# A nanobody against bacterial glutaredoxin 3

A phenylalanine sat in a loop of bacterial glutaredoxin 3, its aromatic ring and a neighbouring leucine flanked by glycines and lysines. This protein was the target for a series of nanobody mutants, each made from the best design so far, called the template. Every structure and every verdict on binding was computed, not measured.

Target: MDNKTELVLYTRPTCSDCQDAKAYLAEHNIPYEHKDVGADPSLEQDMKNISGAKIVPVFAFYKKGLFGKKLTHHFIGFERNRQEIVDLLL

Starting nanobody: QLQLVESGGGLVQAGGSMRLSCAASGSISNYLMGWHRQAPGKQRELVAAIRGGVTDYDDSVKGRFTISRDNTKNTVYLQMNSLKVEDTAVYYCARLDSYYYGTPEYWGQGTQVTVSS

This is the structural model for those sequences.
């Protein structure tokens, strides 16, 4: 993942797929911003605005765009989207 | 609270044109506005965005779609030309976050566009 790409990860504390996602990112030294939606209702609303759902984890990828940071990809779930997520991280 | 109402959708044959309108209940002149779409079984995606006369388009629609606005009427438009079957989706007008655009702050109800072959 190049320095122009920003990853934001939305999770809940009891979500096993979220734990797998965090473990993968830590193992590969991938920088990301972690947002725990269980701690703050406004974060849940932000996640729903991105994905349309309350299902975690949500991966949100941003790149520099004309007006600021442009949302380029999002995924609901780590394991079911693993290959696509890993490809964007490379 | 800002309300956004889309109109102008419907059925159109491939190769045709359609113009979508988005009426806002308040001023939009200083805001980043955009159109998203969601095709069946797909995620919502940003199609076009506009602020101040600067526009940005998804590569799949560049050259075919034009976003514009009329601040005196608080209205945003999406002119869609050379329509393809893959453009079939519900189209949503949105006020976008001023920094993380692609993340909407407000959405309309959506208008269906169906492109038949």
């Amino acid at each position: 993942m190049d320095n122009k790409t920003e990853l934001v990860l939305y999770t809940r504390p009891t979500c096993s797929d979220c734990q797998d996602a965090k473990a993968y990112l830590a193992e590969h030294n991938i920088p990301y911003e972690h947002k725990d939606v269980g701690a703050d209702p406004s974060l849940e609303q932000d996640m729903k605005n991105i994905s349309g759902a309350k299902i975690v984890p949500v991966f949100a990828f941003y790149k520099k765009g004309l007006f600021g940071k442009k949302l380029t990809h999002h995924f609901i779930g780590f394991e079911r989207n693993r290959q696509e997520i890993v490809d964007l991280l490379l | 609270q800002l309300q956004l109402v889309e109109s102008g959708g419907g059925l159109v044959q491939a190769g045709g044109s359609m113009r979508l309108s988005c009426a806002a209940s308040g001023s939009i002149s200083n805001y980043l506005m955009g159109w998203h779409r969601q095709a069946p079984g797909k995620q919502r995606e940003l199609v076009a965005a506009i602020r101040g006369g600067v526009t940005d388009y998804d590569d799949s629609v560049k050259g075919r779609f034009t976003i514009s606005r009329d601040n005196t009427k608080n209205t945003v438009y999406l002119q869609m030309n050379s329509l393809k079957v893959e453009d079939t989706a519900v189209y949503y007008c949105a006020r976008l976050d001023s920094y993380y655009y692609g993340t909407p702050e407000y959405w309309g109800q959506g208008t269906q566009v169906t492109v038949s072959s």

Numbering ran sequentially along each chain, without an antibody scheme. Residues belong to the nanobody unless assigned to the target.

## 1. Positions 49, 57 and 101

The first mutant carried serine in place of Ala49 and glycine in place of Tyr57 in the CDR2 binding loop, with glycine in place of Tyr101 in CDR3. The starting nanobody had no reliable placement on the target, so its contacts were unknown. Should these mutations be adopted, the prediction ran, the target would be held more weakly. No dependable structure explained the loss, and they were dropped.

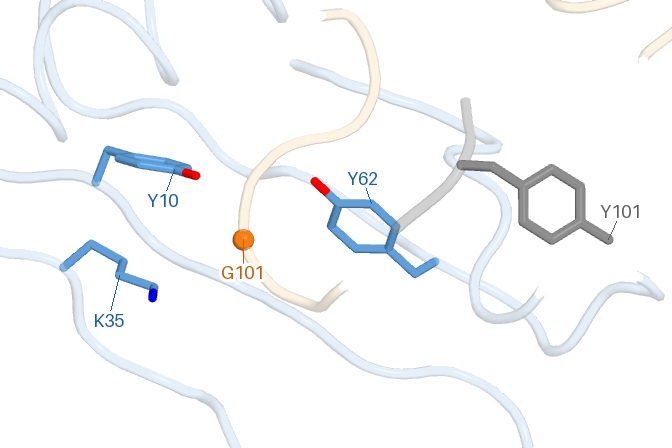
Glycine (orange) in place of Tyr101 (gray), with target Tyr10, Lys35 and Tyr62 (blue) and the old nanobody laid onto the new pose. In every panel, a dashed line is a polar contact in that particular model; the text follows the consensus of the predictions, so the two can differ.

## 2. Positions 56 and 101

Asparagine stood in place of Asp56 in CDR2, and phenylalanine in place of Tyr101. The model suggested that removing this charge and hydroxyl left affinity lower than before. The pose remained uncertain, and the template stayed.

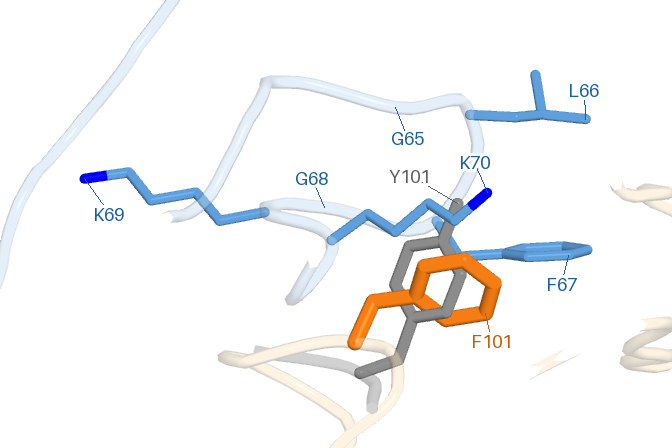
Phenylalanine in place of Tyr101, with target Gly65 through Lys70.

## 3. Position 50

Leucine in place of Ile50 moved a side-chain branch in CDR2. The predicted binding outlook was neutral. No contacts could be assigned, and isoleucine was retained.

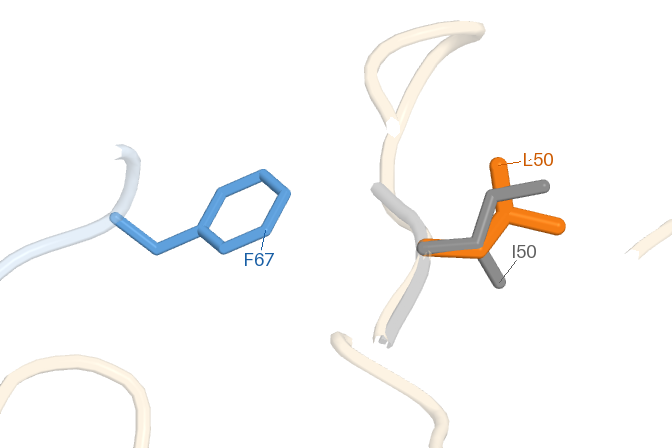
Leucine in place of nanobody Ile50, with target Phe67.

## 4. Position 55

Valine in place of Thr55 exchanged a CDR2 hydroxyl for a methyl group. This was expected to leave the complex about as stable. The mutant, still without a settled pose, was set aside.

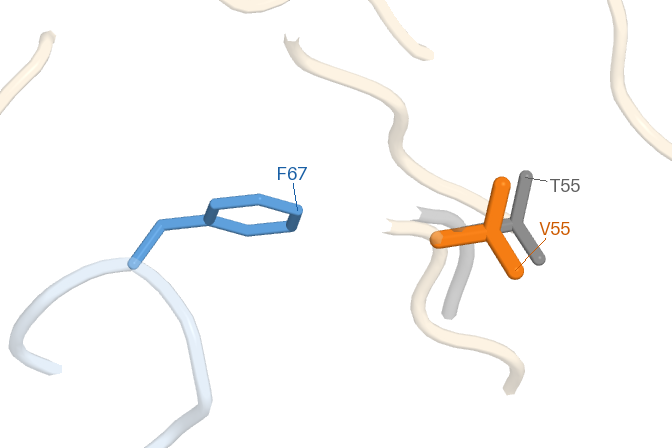
Valine in place of Thr55, with target Phe67.

## 5. Positions 55 and 97

Valine in place of Thr55 returned, alongside glutamate in place of Asp97 in CDR3. Were both adopted, the target was predicted to be held about as tightly. Lengthening the acid produced no clear pose, and neither mutation was kept.

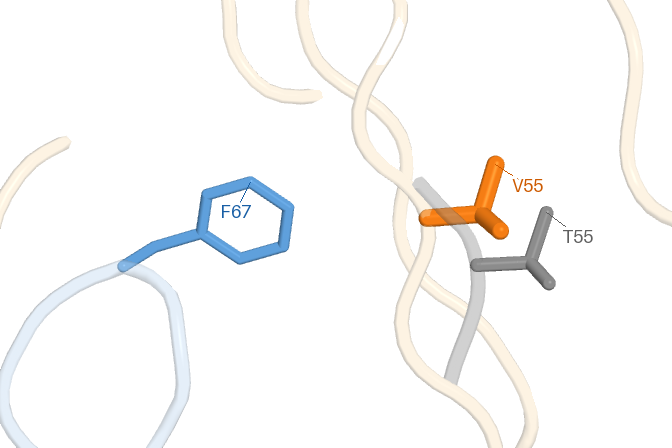
Valine in place of Thr55 in the double mutant, with target Phe67.

## 6. Position 51

Asparagine in place of Arg51 removed a positive charge from CDR2. The model suggested that affinity remained roughly where it was. Contacts were again unresolved, and arginine stayed.

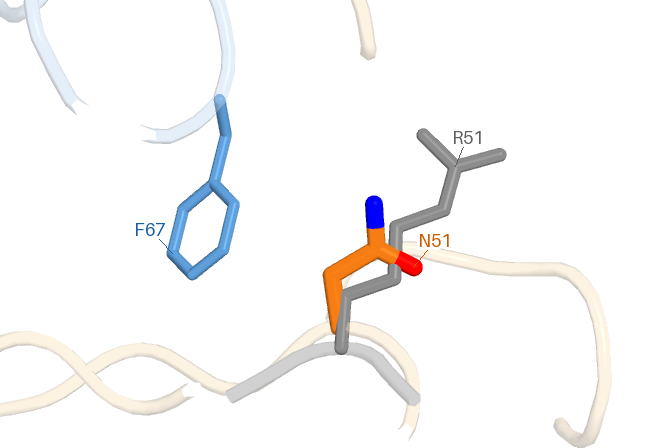
Asparagine in place of Arg51, with target Phe67.

## 7. Position 32

Threonine in place of Leu32 made a CDR1 side chain smaller and more polar. The computed binding outlook was neutral. Thr32 could be located against target Phe67, but a defined contact brought no evident advantage, and leucine remained.

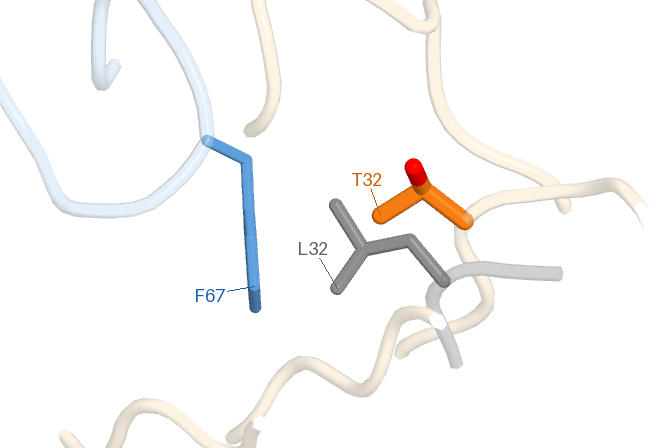
Threonine in place of Leu32, with target Phe67.

## 8. Positions 32 and 51

Tyrosine stood in place of Leu32, and threonine in place of Arg51. The pair was expected to weaken the complex and was discarded. Without a trustworthy pose, neither the added ring nor the lost charge could be blamed.

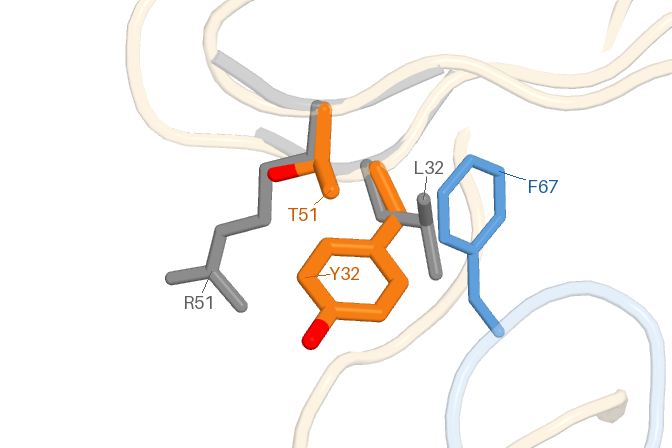
Tyrosine in place of Leu32 and threonine in place of Arg51, with target Phe67 and the old nanobody laid onto the new pose.

## 9. Positions 32 and 51

This mutant had aspartate in place of Leu32 and lysine in place of Arg51. Should both be adopted, the modelled hold on the target would loosen. No reliable contacts showed why, and the starting design remained the template.

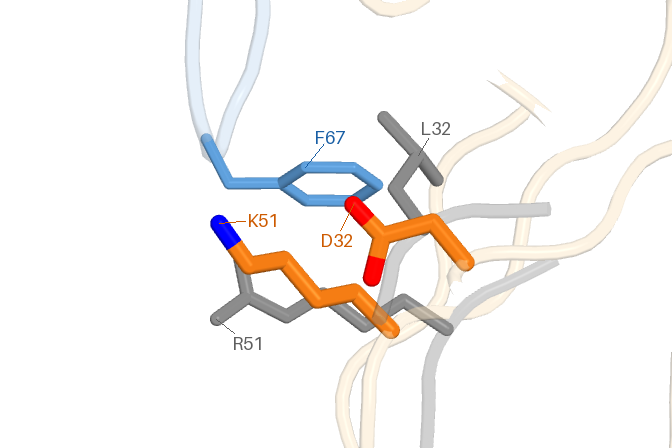
Aspartate in place of Leu32 and lysine in place of Arg51, with target Phe67.

## 10. Positions 55, 97 and 103

Alanine in place of Thr55 accompanied two CDR3 mutations, glutamate in place of Asp97 and valine in place of Thr103. The model suggested higher affinity, and this mutant became the template.

Val103 lay against target Asn49 and Ile50, in a helix, and Leu71, in a strand. Ala55 grazed target Leu66 and Phe67, while Glu97 sat near the like charge of target Asp46. Valine plausibly suited its largely nonpolar neighbours better than threonine would, but its contribution was never isolated.

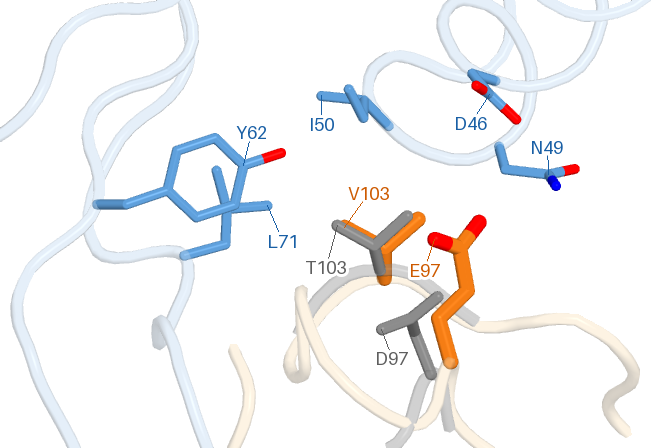
Valine in place of Thr103 and glutamate in place of Asp97, with target Asp46, Asn49, Ile50, Tyr62 and Leu71.

## 11. Position 100

Alanine was put in place of Tyr100, a CDR3 residue that rested on target Tyr62 and Lys69. The predicted binding outlook was positive, and the mutation was carried forward.

Alanine kept both partners. Val54 gained packing against target Leu66, and Glu97 traded its proximity to target Asp46 for a hydrogen bond to target Asn49. Tyr99 lost contact with target Gly68 and a backbone bond to target Lys69. Removing the ring may have let the loop settle and relieved charge repulsion.

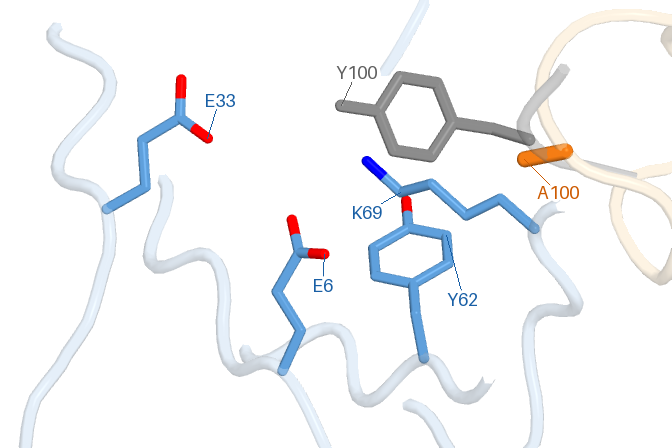
Alanine in place of Tyr100, with target Glu6, Glu33, Tyr62 and Lys69.

## 12. Positions 55 and 104

Valine stood in place of Ala55, which grazed target Leu66 and Phe67, and histidine in place of Pro104, a CDR3 residue that brushed target Asn49. The pair was expected to strengthen the complex and joined the template.

Val55 still touched only lightly, and His104 had no steady partner, but the pose shifted. Leu46 met target Lys70, Tyr99 replaced Tyr101 against target Gly65, and Asp56 hydrogen-bonded to the backbone of target Leu66. Asp56 lost its salt bridge to target Lys70, and Glu97 its bond to target Asn49. The benefit was probably indirect.

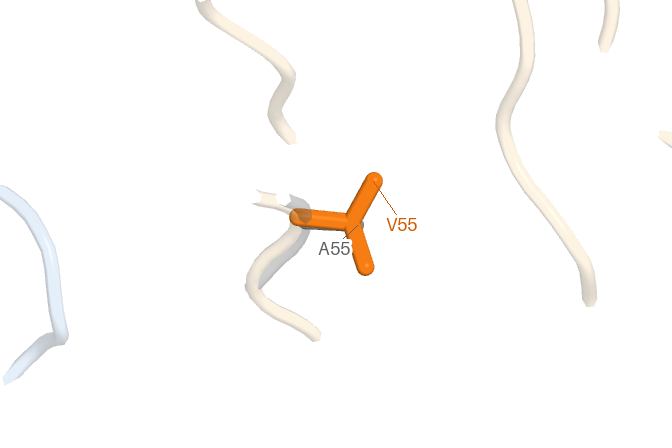
Valine in place of Ala55, with the old nanobody laid onto the new pose and no target residue near enough to draw.

## 13. Positions 99 and 102

CDR3 received valine in place of Tyr99 and alanine in place of Gly102. Tyr99 had contacted target Gly65, Phe67, Lys69 and Lys70 and shared a backbone hydrogen bond with target Leu71. Gly102 had made similar bonds with target Asn49 and Ile50. With both mutations adopted, the target was predicted to be held more tightly, and the template was updated.

Val99 retained target Phe67, Lys70 and Leu71, while Ala102 kept only the bond to target Asn49. Target Lys70 left Leu46, regained its salt bridge with Asp56 and bonded to the backbone of Tyr57. Hydrogen bonds from Ala100 to target Lys69 and Tyr101 to target Asn49 disappeared. A compact, strand-favoring valine may have made room around target Lys70, although the two mutations were not separated.

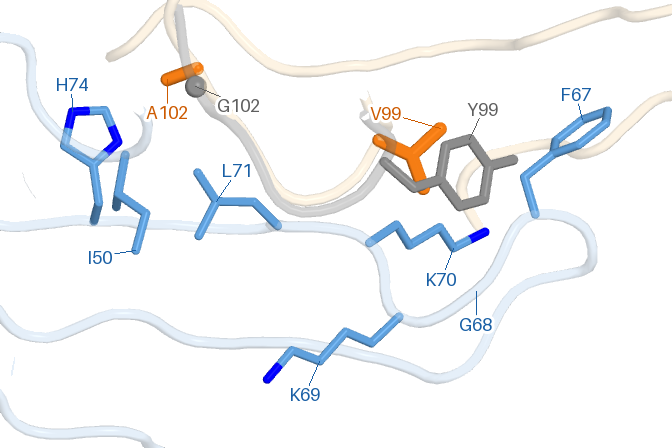
Valine in place of Tyr99 and alanine in place of Gly102, with target Ile50, Phe67 through Leu71, and His74.

## 14. Position 56

Tyrosine was put in place of Asp56, which lay along target Gly65 to Phe67, bonded to the backbone of target Leu66 and paired with target Lys70. The model suggested far lower affinity, so aspartate stayed. No reliable pose survived. A bulky, neutral ring could not supply the salt bridge and probably crowded the target loop.

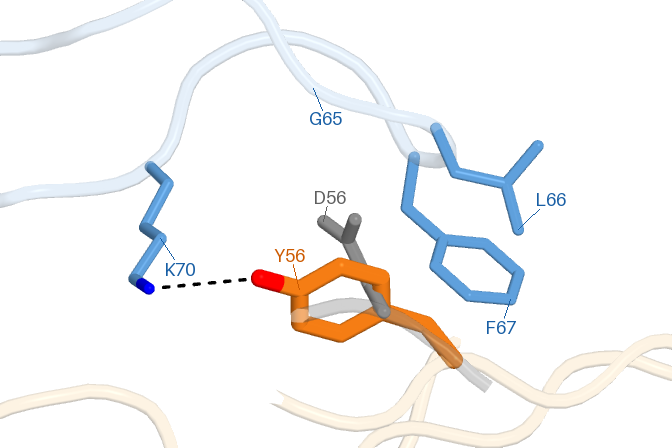
Tyrosine in place of Asp56, with target Gly65, Leu66, Phe67 and Lys70.

## 15. Positions 51, 99 and 100

This mutant had valine in place of Arg51, glutamate in place of Val99 and tyrosine in place of Ala100. Arg51 and Val99 had both leaned on target Phe67, and Ala100 had lightly touched target Ile50, Tyr62, Lys69 and Leu71. The computed binding outlook was strongly negative, and the template stood. The pose became uncertain. Lost packing, a charge beside the target's ring or restored bulk at position 100 could each have contributed.

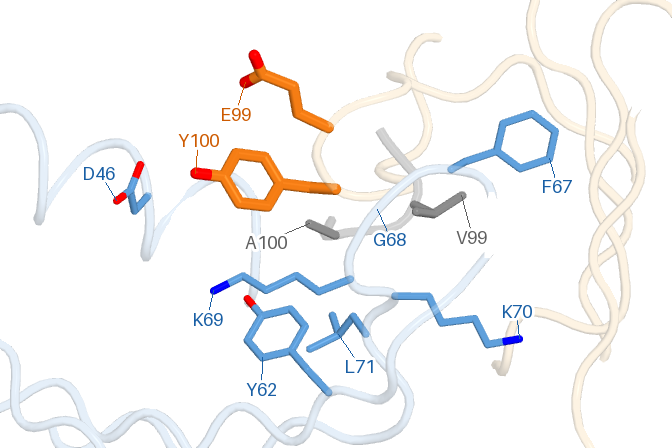
Glutamate in place of Val99 and tyrosine in place of Ala100, laid onto the earlier pose, with target Asp46, Tyr62 and Phe67 through Leu71.

## 16. Positions 55 and 99

Alanine stood in place of Val55, which skimmed the target loop, and lysine in place of Val99, which rested on target Phe67 and Lys70. The pair was expected to weaken the complex greatly and was dropped. No placement could be trusted. Lys99 may have repelled target Lys70, though reversing the mutation at position 55 could also have mattered.

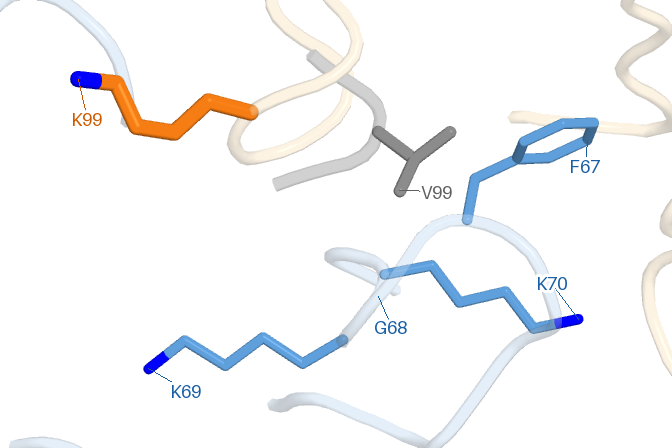
Lysine in place of Val99, laid onto the earlier pose, with target Phe67 through Lys70.

## 17. Positions 49 and 101

Valine stood in place of Ala49, which touched target Phe67, and serine in place of Tyr101, which lay against target Asn49. Were both adopted, the predicted hold would be far weaker, so neither was kept.

Val49 still met target Phe67, and Ser101 bonded to the backbone of target Asn49. However, Ala102 and Val103 lost their backbone bonds to that residue, with Ala102 switching to target Ile50. This altered pairing, or crowding by valine, may have outweighed the new bonds.

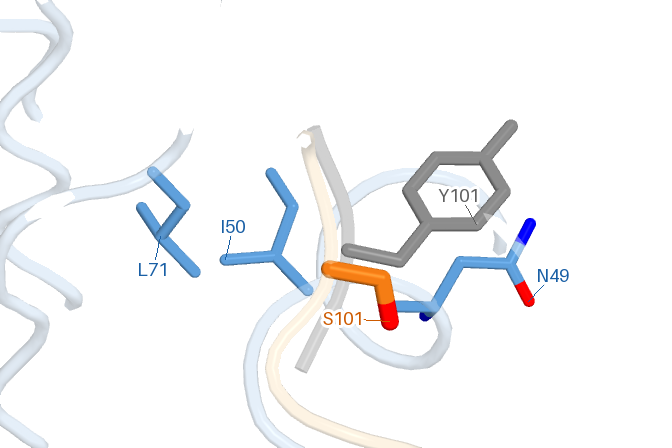
Serine in place of Tyr101, with target Asn49, Ile50 and Leu71.

## What the predictions favored

Mutant 13 was the best overall, with predicted binding far better than at the start. It carried Val55, Glu97, Val99, Ala100, Ala102, Val103 and His104.

Final nanobody: QLQLVESGGGLVQAGGSMRLSCAASGSISNYLMGWHRQAPGKQRELVAAIRGGVVDYDDSVKGRFTISRDNTKNTVYLQMNSLKVEDTAVYYCARLESVAYAVHEYWGQGTQVTVSS

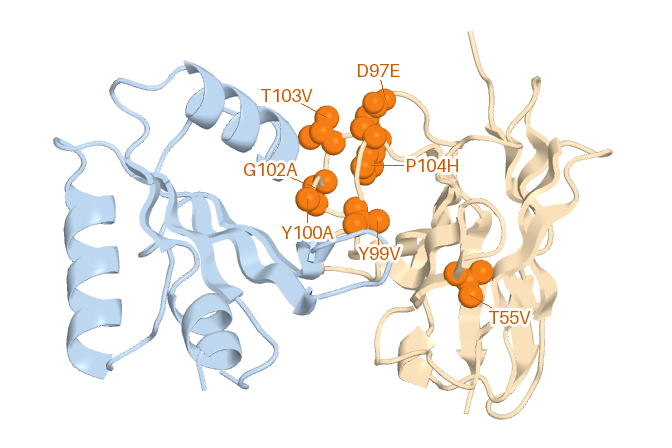
The final complex, with the target pale blue, the nanobody pale orange and side chains that differ from the start as orange spheres.

The predictions favored surrounding target Phe67 with aliphatic surface, supplied by Leu32, Ala49, Val54 and Val99 and joined by Arg51. They favored a short acid at position 56, able to reach both the target's loop backbone and its Lys70. In the framework, Asp59 paired with target Lys63 and Gln43 bonded to the backbone of target His74.

In CDR3, the preferred pattern was compact and nonpolar: valine at 99 and 103 and alanine at 100 and 102, with backbone hydrogen bonds to target Leu71 and Asn49. Tyr101 kept its ring against target Asn49.

The predictions disfavored tyrosine at 56 and 100. On the less direct evidence of combined mutations, they also argued against either charge at 99, and against enlarging Ala49 while shrinking Tyr101.